The binder covers a surface made of a helical stretch, an exposed strand edge and the neighbouring loops of a DUF4440 domain-containing protein from Hypocreomycetidae. All structures and changes in binding described here are computed predictions, not measurements.

Target sequence: MSKPNNIYHRNRDDTIEATTLLWRALCDSNPKKSLKKYLGDDAILVQVDGTLVSKDTEPSLEEYLEDMEPWTAYRMQDADDADFVEIDMMSTSLTYRVTVWQQIGDAKDRMKPTEAICTDVWRQNAGGDWTCCVHHMAPA

Starting minibinder, the first incumbent: MIKISDITGLSDPAKSFIKDILEEFENAKFHVSKDENGDEFLDVASDDTSDIFEINLDNLKDDDD

Backbone model:
Amino acid sequence: MSKPNNIYHRNRDDTIEATTLLWRALCDSNPKKSLKKYLGDDAILVQVDGTLVSKDTEPSLEEYLEDMEPWTAYRMQDADDADFVEIDMMSTSLTYRVTVWQQIGDAKDRMKPTEAICTDVWRQNAGGDWTCCVHHMAPA
Amino acid sequence: MIKISDITGLSDPAKSFIKDILEEFENAKFHVSKDENGDEFLDVASDDTSDIFEINLDNLKDDDD
């Protein structure tokens, strides 16, 4: 019998941490610059309204990120209980509920929350860094 | 205990937003950190949940004037 799978638990913890850093980058005042560390060039984003963004769409992922309004805040619900799938030793997914806030209209002192169920797919490169290839937001 | 008023640079609307969010948390702990671009984040934690809750304080200022 093999020992308990320490790689599985490390990958789970690392995937949760990477997802947190992705959300920090989505909330950064310069999301395009901050997301370079966490999004692959071939990443696919699916927005809450069903809009798909990739390198092959119009706008392209690069163009979308240039004009993106950053989120102001996020709250990942129950991170310790997020639905983790180890696809293989270097590929993972995480599914979780998130609430995100963004300023709307003339009411800058009010934030409209958006609730979503997110699935993020990650792959690990040879250097041990995790890069997101799918960031999918579905309406909750 | 860190109070929201102790966080420098927050406008009154930003303080109100943060206060409204944090009313649902009992015994919340707050930590301010900077990311590599220098943006300040407020990390909100509670011993009662494993929620990860972060607010970019620099995005609460008026950038559109």
């Amino acid at each position: 019998m093999s020992k308990p799978n320490n790689i599985y638990h490390r990958n789970r913890d690392d995937t949760i941490e990477a997802t947190t850093l992705l959300w920090r980058a989505l909330c950064d005042s310069n999301p395009k610059k901050s997301l370079k560390k966490y999004l692959g060039d071939d990443a696919i984003l699916v927005q809450v309204d069903g809009t798909l963004v990739s390198k092959d769409t119009e706008p392209s992922l690069e163009e979308y990120l240039e004009d993106m309004e950053p989120w102001t805040a996020y709250r990942m619900q129950d991170a310790d209980d997020a639905d983790f799938v180890e696809i293989d030793m270097m590929s993972t997914s995480l599914t979780y509920r998130v609430t995100v806030w963004q300023q709307i209209g003339d009411a800058k002192d009010r934030m409209k929350p958006t609730e979503a169920i997110c699935t993020d797919v990650w792959r690990q490169n040879a250097g041990g860094d995790w890069t997101c290839c799918v960031h999918h937001m579905a309406p909750a | 205990m860190i109070k929201i008023s102790d966080i420098t640079g927050l406008s009154d609307p930003a303080k109100s937003f943060i206060k409204d969010i944090l009313e649902e948390f009992e015994n919340a702990k707050f930590h301010v950190s900077k990311d590599e671009n220098g943006d300040e984040f407020l990390d909100v934690a509670s011993d009662d949940t494993s929620d990860i809750f972060e607010i970019n304080l620099d995005n609460l200022k008026d950038d559109d004037d």

The binder's third strand pairs with the target's backbone at Thr72, Tyr74 and Met76. Each candidate carries substitutions in the incumbent, the best binder so far, and is compared with it.

## Candidate 1

Q: Binder Ile55, in the third strand, rests against target Ala73, while loop residue Asp64 has no lasting contact. What does Ile55→Val/Asp64→Glu do?

A: The candidate ranks about level, so the incumbent stays. Valine still reaches Ala73, apparently making the extra carbon dispensable, and Glu64 remains unengaged.

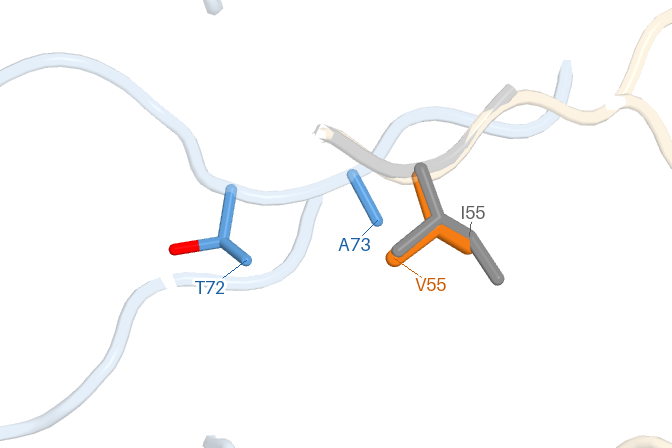
Ile55→Val near target Thr72 and Ala73, with the old side chain gray, the new one orange and target residues blue. These views use one predicted model apiece and draw its polar contacts as dashes; only those that persist from model to model count as bonds in the text.

## Candidate 2

Q: Asp35, in the binder's first strand, lies near the like-charged target Asp28. How does Asp35→Glu fare?

A: Predicted binding is essentially unchanged. Glutamate forms a salt bridge with target Arg24, but binder Asn37 loses several contacts, perhaps cancelling the benefit.

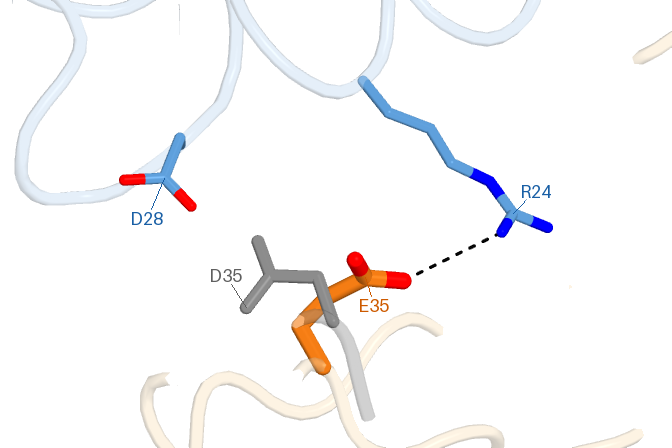
Asp35→Glu with target Arg24 and Asp28.

## Candidate 3

Q: Binder Asn56 hydrogen-bonds to the backbone of target Cys27 and pairs with Thr72, which loop residue Leu60 also touches. What follows from Asn56→Tyr/Leu60→Glu?

A: A large predicted loss. Neither new residue keeps a stable contact, the binder shifts, and links to target Arg24, Cys27 and Arg75 break. Tyrosine may crowd the end of the strand pairing, or glutamate may suit a nonpolar contact poorly.

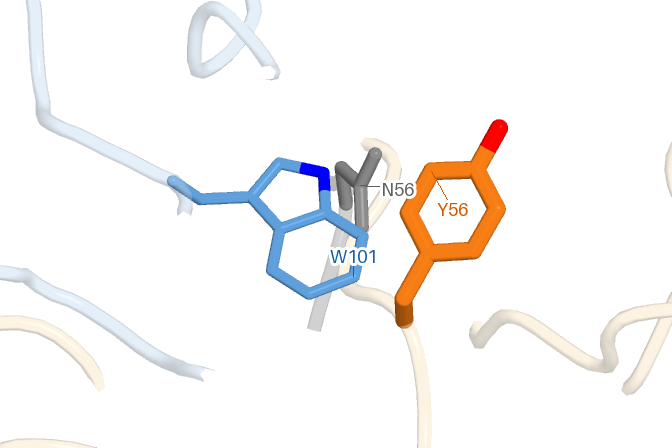
Asn56→Tyr near target Trp101, with the old binder laid onto the new pose.

## Candidate 4

Q: Phe41, in the binder's second strand, lies against target Arg24 and Cys27. What is the effect of Phe41→Glu?

A: It is expected to reduce affinity. Glutamate touches Arg24 without forming a salt bridge and loses Cys27, while binder Ser33 and Asp43 also release Arg24. The ring probably covers this patch and steadies the arginine for its polar partners.

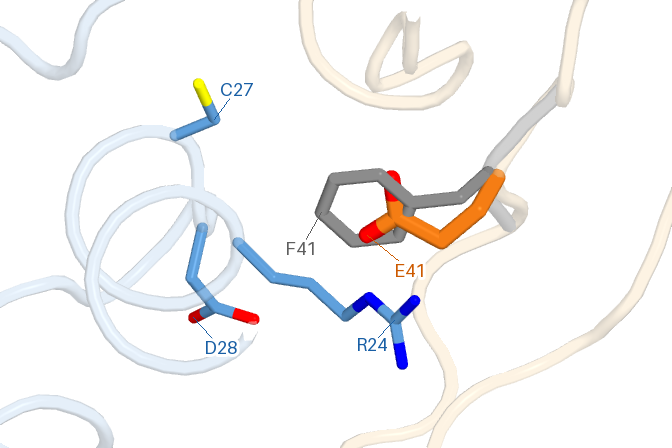
Phe41→Glu with target Arg24, Cys27 and Asp28.

## Candidate 5

Q: Binder loop residue Glu36 forms a salt bridge with target Lys37. Where does Glu36→Lys rank?

A: Roughly alongside the incumbent. Like charges now sit close together, so the original pair probably contributes little, perhaps because water screens it.

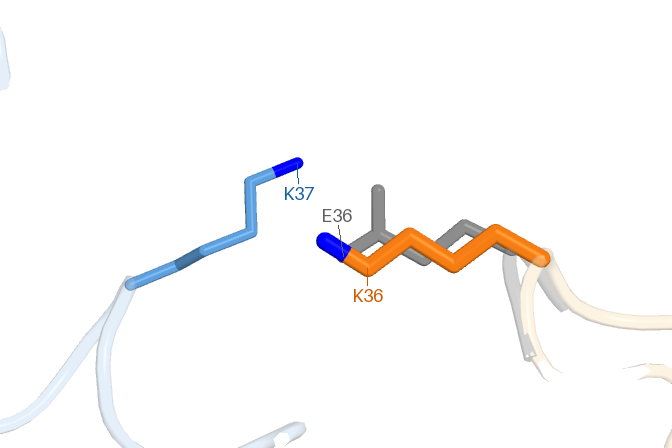
Glu36→Lys beside target Lys37.

## Candidate 6

Q: Binder Glu54, in the third strand, touches target Arg24 and Tyr74, with a salt bridge to the former and hydrogen bonds to the latter. What comes of Glu54→Gln?

A: The score hardly moves. Glutamine gives up the salt bridge but preserves the packing and hydrogen bonds, suggesting that the charge is optional.

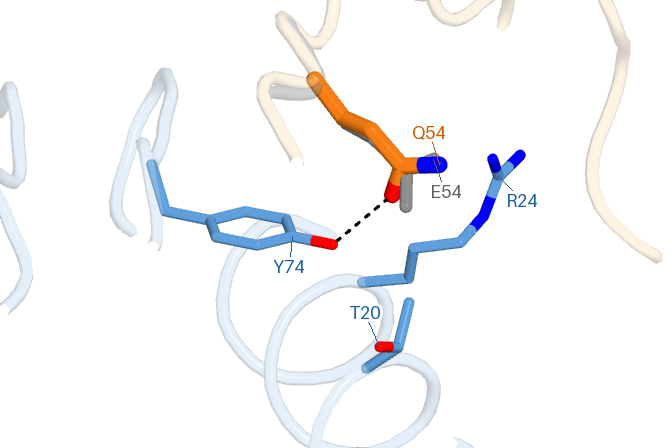
Glu54→Gln with target Thr20, Arg24 and Tyr74.

## Candidate 7

Q: Ser33, in the binder's first strand, hydrogen-bonds to target Arg24. How does Ser33→Asn compare?

A: It is a comparable predicted binder. That bond disappears, as does binder Asp43's salt bridge to Arg24, so neither seems essential.

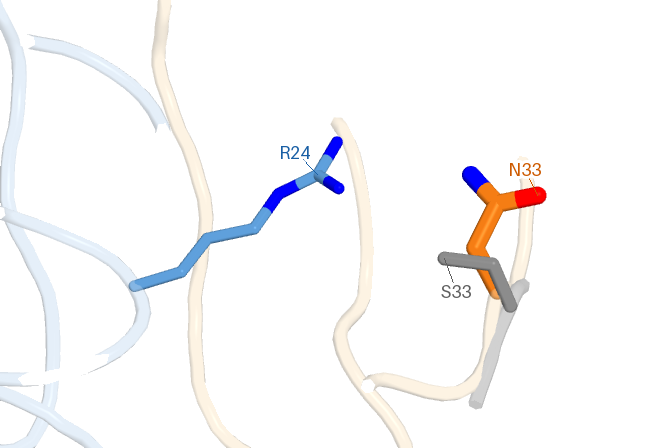
Ser33→Asn near target Arg24.

## Candidate 8

Q: The incumbent still has Glu54 against target Arg24 and Tyr74. What does Glu54→Trp do?

A: No appreciable change in affinity is expected. Tryptophan keeps the backbone pairing and spreads over target Thr20, Trp23, Arg24, Cys27 and Tyr74. This broad packing plausibly replaces the lost polar side-chain bonds.

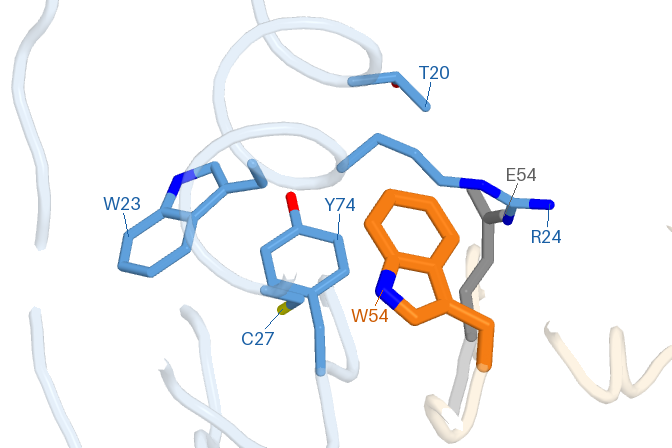
Glu54→Trp among target Thr20, Trp23, Arg24, Cys27 and Tyr74.

## Candidate 9

Q: Binder Asn59, in the loop after the third strand, touches target Thr72 and hydrogen-bonds to the backbone of Cys27 and Trp71. How does Asn59→Lys fare?

A: It is a better predicted binder and becomes the incumbent. Lysine forms a salt bridge with target Glu69 and lies along Trp71 and Thr72, while its backbone bonds to Gln103. Its reach and charge likely outweigh asparagine's lost bonds.

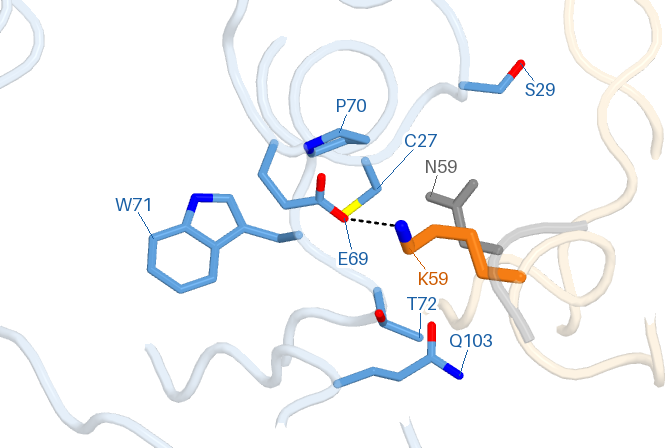
Asn59→Lys with target Cys27, Glu69, Trp71, Thr72 and Gln103.

## Candidate 10

Q: Binder Asp39, in the second strand, hydrogen-bonds to target Ser29 near Asp28, and binder Ile55 touches target Ala73. What follows from Asp39→Asn/Ile55→Ser?

A: The candidate ranks far worse, and its placement on the target is too uncertain to read contacts from. Serine may strip nonpolar packing that valine preserved, or asparagine may hold Ser29 less well; the effects cannot be separated.

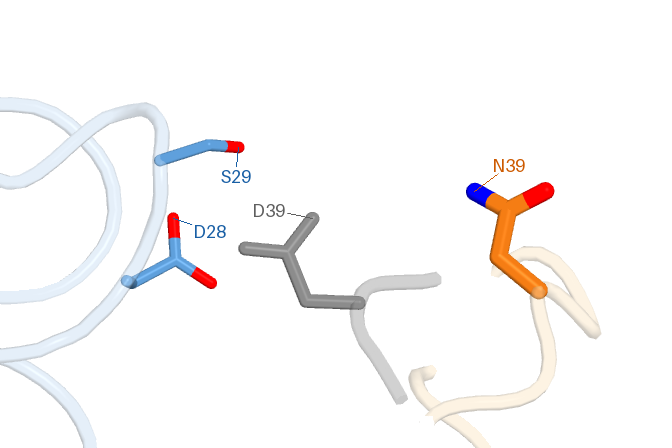
Asp39→Asn near target Asp28 and Ser29, with the variant laid onto the earlier design's pose.

## Candidate 11

Q: Binder Lys59 bridges to target Glu69, and binder Leu60 touches target Thr72 and Met111. What is the effect of Lys59→Leu/Leu60→Ile?

A: Neither gain nor loss is predicted, and Lys59 stays. Leu59 lies against target Ser29, Pro70 and Thr72, while Ile60 keeps only Thr72. Nonpolar packing may stand in for the salt bridge.

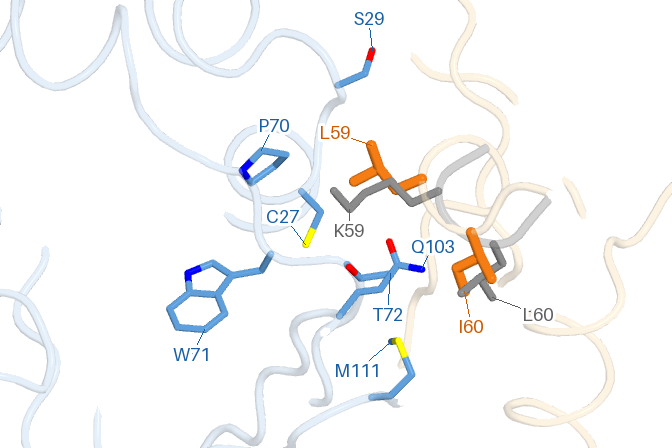
Lys59→Leu/Leu60→Ile with target Ser29, Pro70, Thr72 and Met111.

## Candidate 12

Q: Glu24, in the binder's helix, bridges to target Arg75, and third-strand Ile52 touches target Tyr74, Met76 and Ala79. Where does Glu24→Asp/Ile52→Arg rank?

A: About even with the incumbent. The shorter aspartate loses Arg75, while arginine keeps the backbone pairing, bridges to target Glu17 and Asp80 and hydrogen-bonds to Thr20. These effects may offset each other, or all be small.

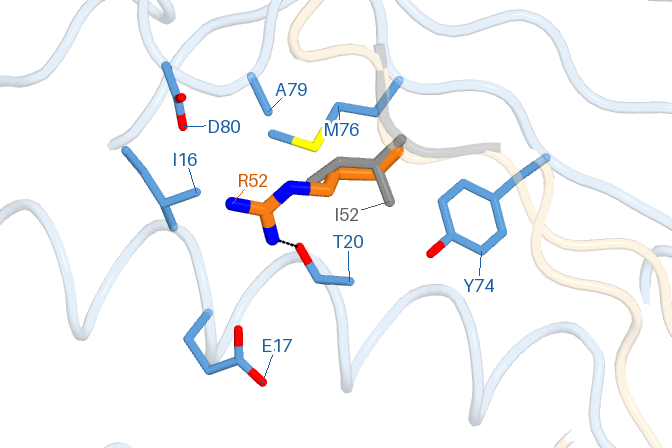
Ile52→Arg with target Glu17, Thr20, Met76, Ala79 and Asp80.

## Candidate 13

Q: Pro13, in the binder's helix, touches target Asp109, and binder loop residue Phe25 rests on target Arg75. What comes of Pro13→Ala/Phe25→Leu?

A: The candidate is superior by the score, and both substitutions carry forward. Alanine touches target Asp109 and Arg110, leucine only grazes Arg75, and binder Phe17 gains target Ala73. The helix may settle more comfortably, though neither substitution can be credited alone.

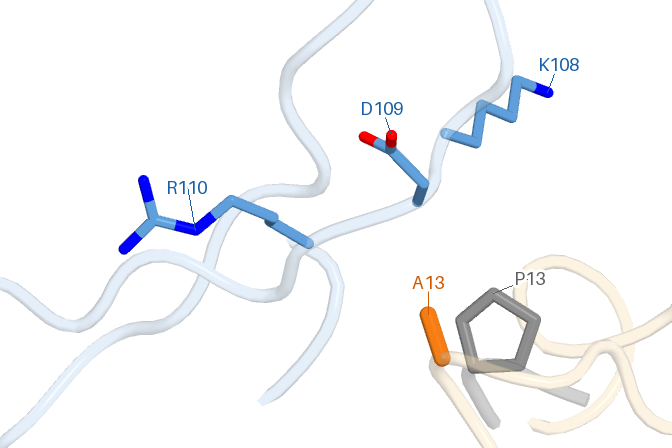
Pro13→Ala with target Lys108, Asp109 and Arg110.

## Candidate 14

Q: Binder Leu25 skims target Arg75, and binder Lys59 engages target Glu69, Thr72 and Gln103. How does Leu25→Phe/Lys59→Arg compare?

A: It is a poorer predicted binder. Phenylalanine regains Arg75, and arginine keeps lysine's partners while adding target Pro70. These contacts do not explain the loss, which could come from either substitution.

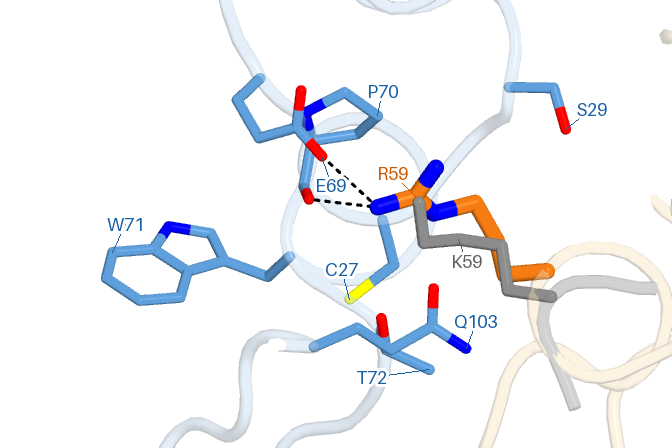
Lys59→Arg with target Glu69, Pro70, Thr72 and Gln103.

## Candidate 15

Q: Binder loop residue Asn37 hydrogen-bonds to target Asp28 and Ser34 and touches Asp28 and Lys33. What does Asn37→Ser do?

A: The ranking holds steady. Serine keeps both hydrogen bonds without the packing, which therefore seems minor.

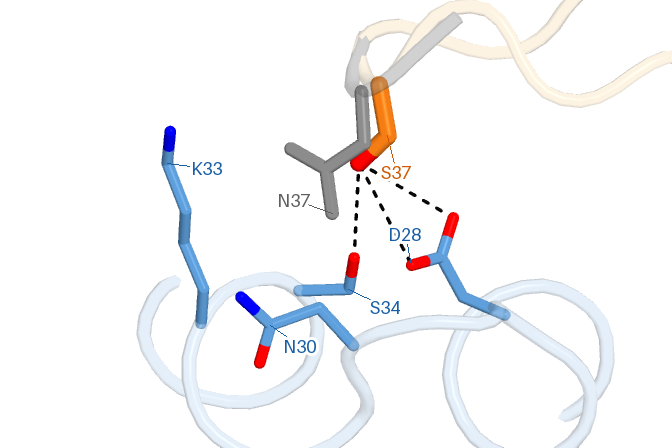
Asn37→Ser with target Asp28, Lys33 and Ser34.

## Candidate 16

Q: Binder loop residue Ser50 bonds to the backbone of target Ala79 and Asp80, and binder Ile52 touches target Tyr74, Met76 and Ala79. How does Ser50→Tyr/Ile52→Arg fare?

A: Expected affinity stays about the same. Tyrosine loses serine's bonds and only brushes target Asp78 and Ala79. Arginine again reaches Glu17, Thr20 and Asp80, possibly compensating.

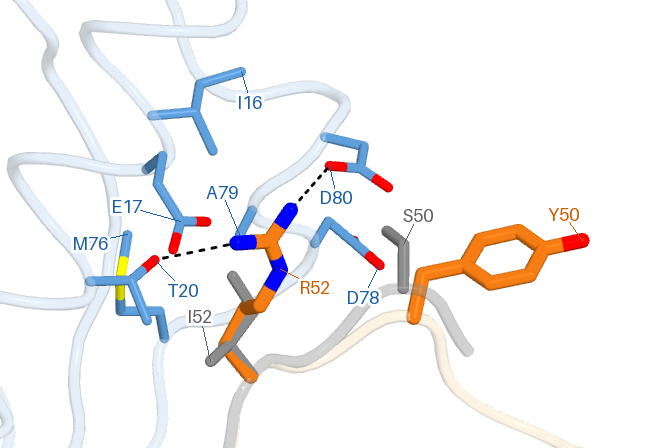
Ser50→Tyr/Ile52→Arg with target Glu17, Thr20, Asp78, Ala79 and Asp80.

## Candidate 17

Q: Binder Glu54 bridges to target Arg24 and hydrogen-bonds to Tyr74. What follows from Glu54→Val?

A: The candidate is inferior by the score. Valine touches both residues and keeps the backbone pairing. It offers neither glutamine's side-chain hydrogen bond nor tryptophan's broad coverage, which may explain why only those two are tolerated among the replacements tried.

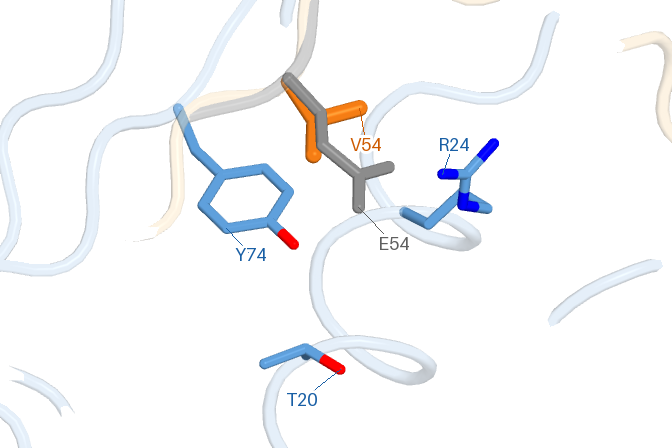
Glu54→Val with target Thr20, Arg24 and Tyr74.

## The resulting design

The best design carries Pro13→Ala/Phe25→Leu/Asn59→Lys, ranks better than the start and has a confidently predicted interface.

Final sequence: MIKISDITGLSDAAKSFIKDILEELENAKFHVSKDENGDEFLDVASDDTSDIFEINLDKLKDDDD

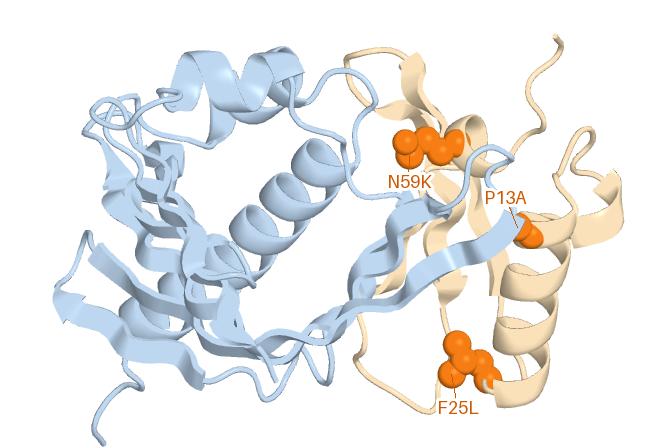
The final complex, with the target pale blue, the binder pale orange and side chains that differ from the start as orange spheres.

## What this target wants

The predictions favor a binder whose residues 52 to 56 pair with the target's strand edge, with its Phe17 and Phe53 against target Trp101. Binder position 41 prefers phenylalanine to an acid over target Arg24 and Cys27. Position 54 appears to need either a hydrogen bond to target Tyr74 or broad packing, and valine is best avoided there.

Lysine at binder position 59, reaching target Glu69, is favored over asparagine, and leucine is comparable when paired with Ile60. Ala13 and Leu25 are favored together, whereas Phe25 with Arg59 is not.

The largest predicted losses come from paired substitutions, so it is prudent to retain binder Asp39 and Asn56 and keep positions 55 and 60 nonpolar. Extra salt bridges from binder positions 35 and 52 bring no net predicted gain in the candidates tried, and positions 33, 36 and 37 tolerate their polar replacements.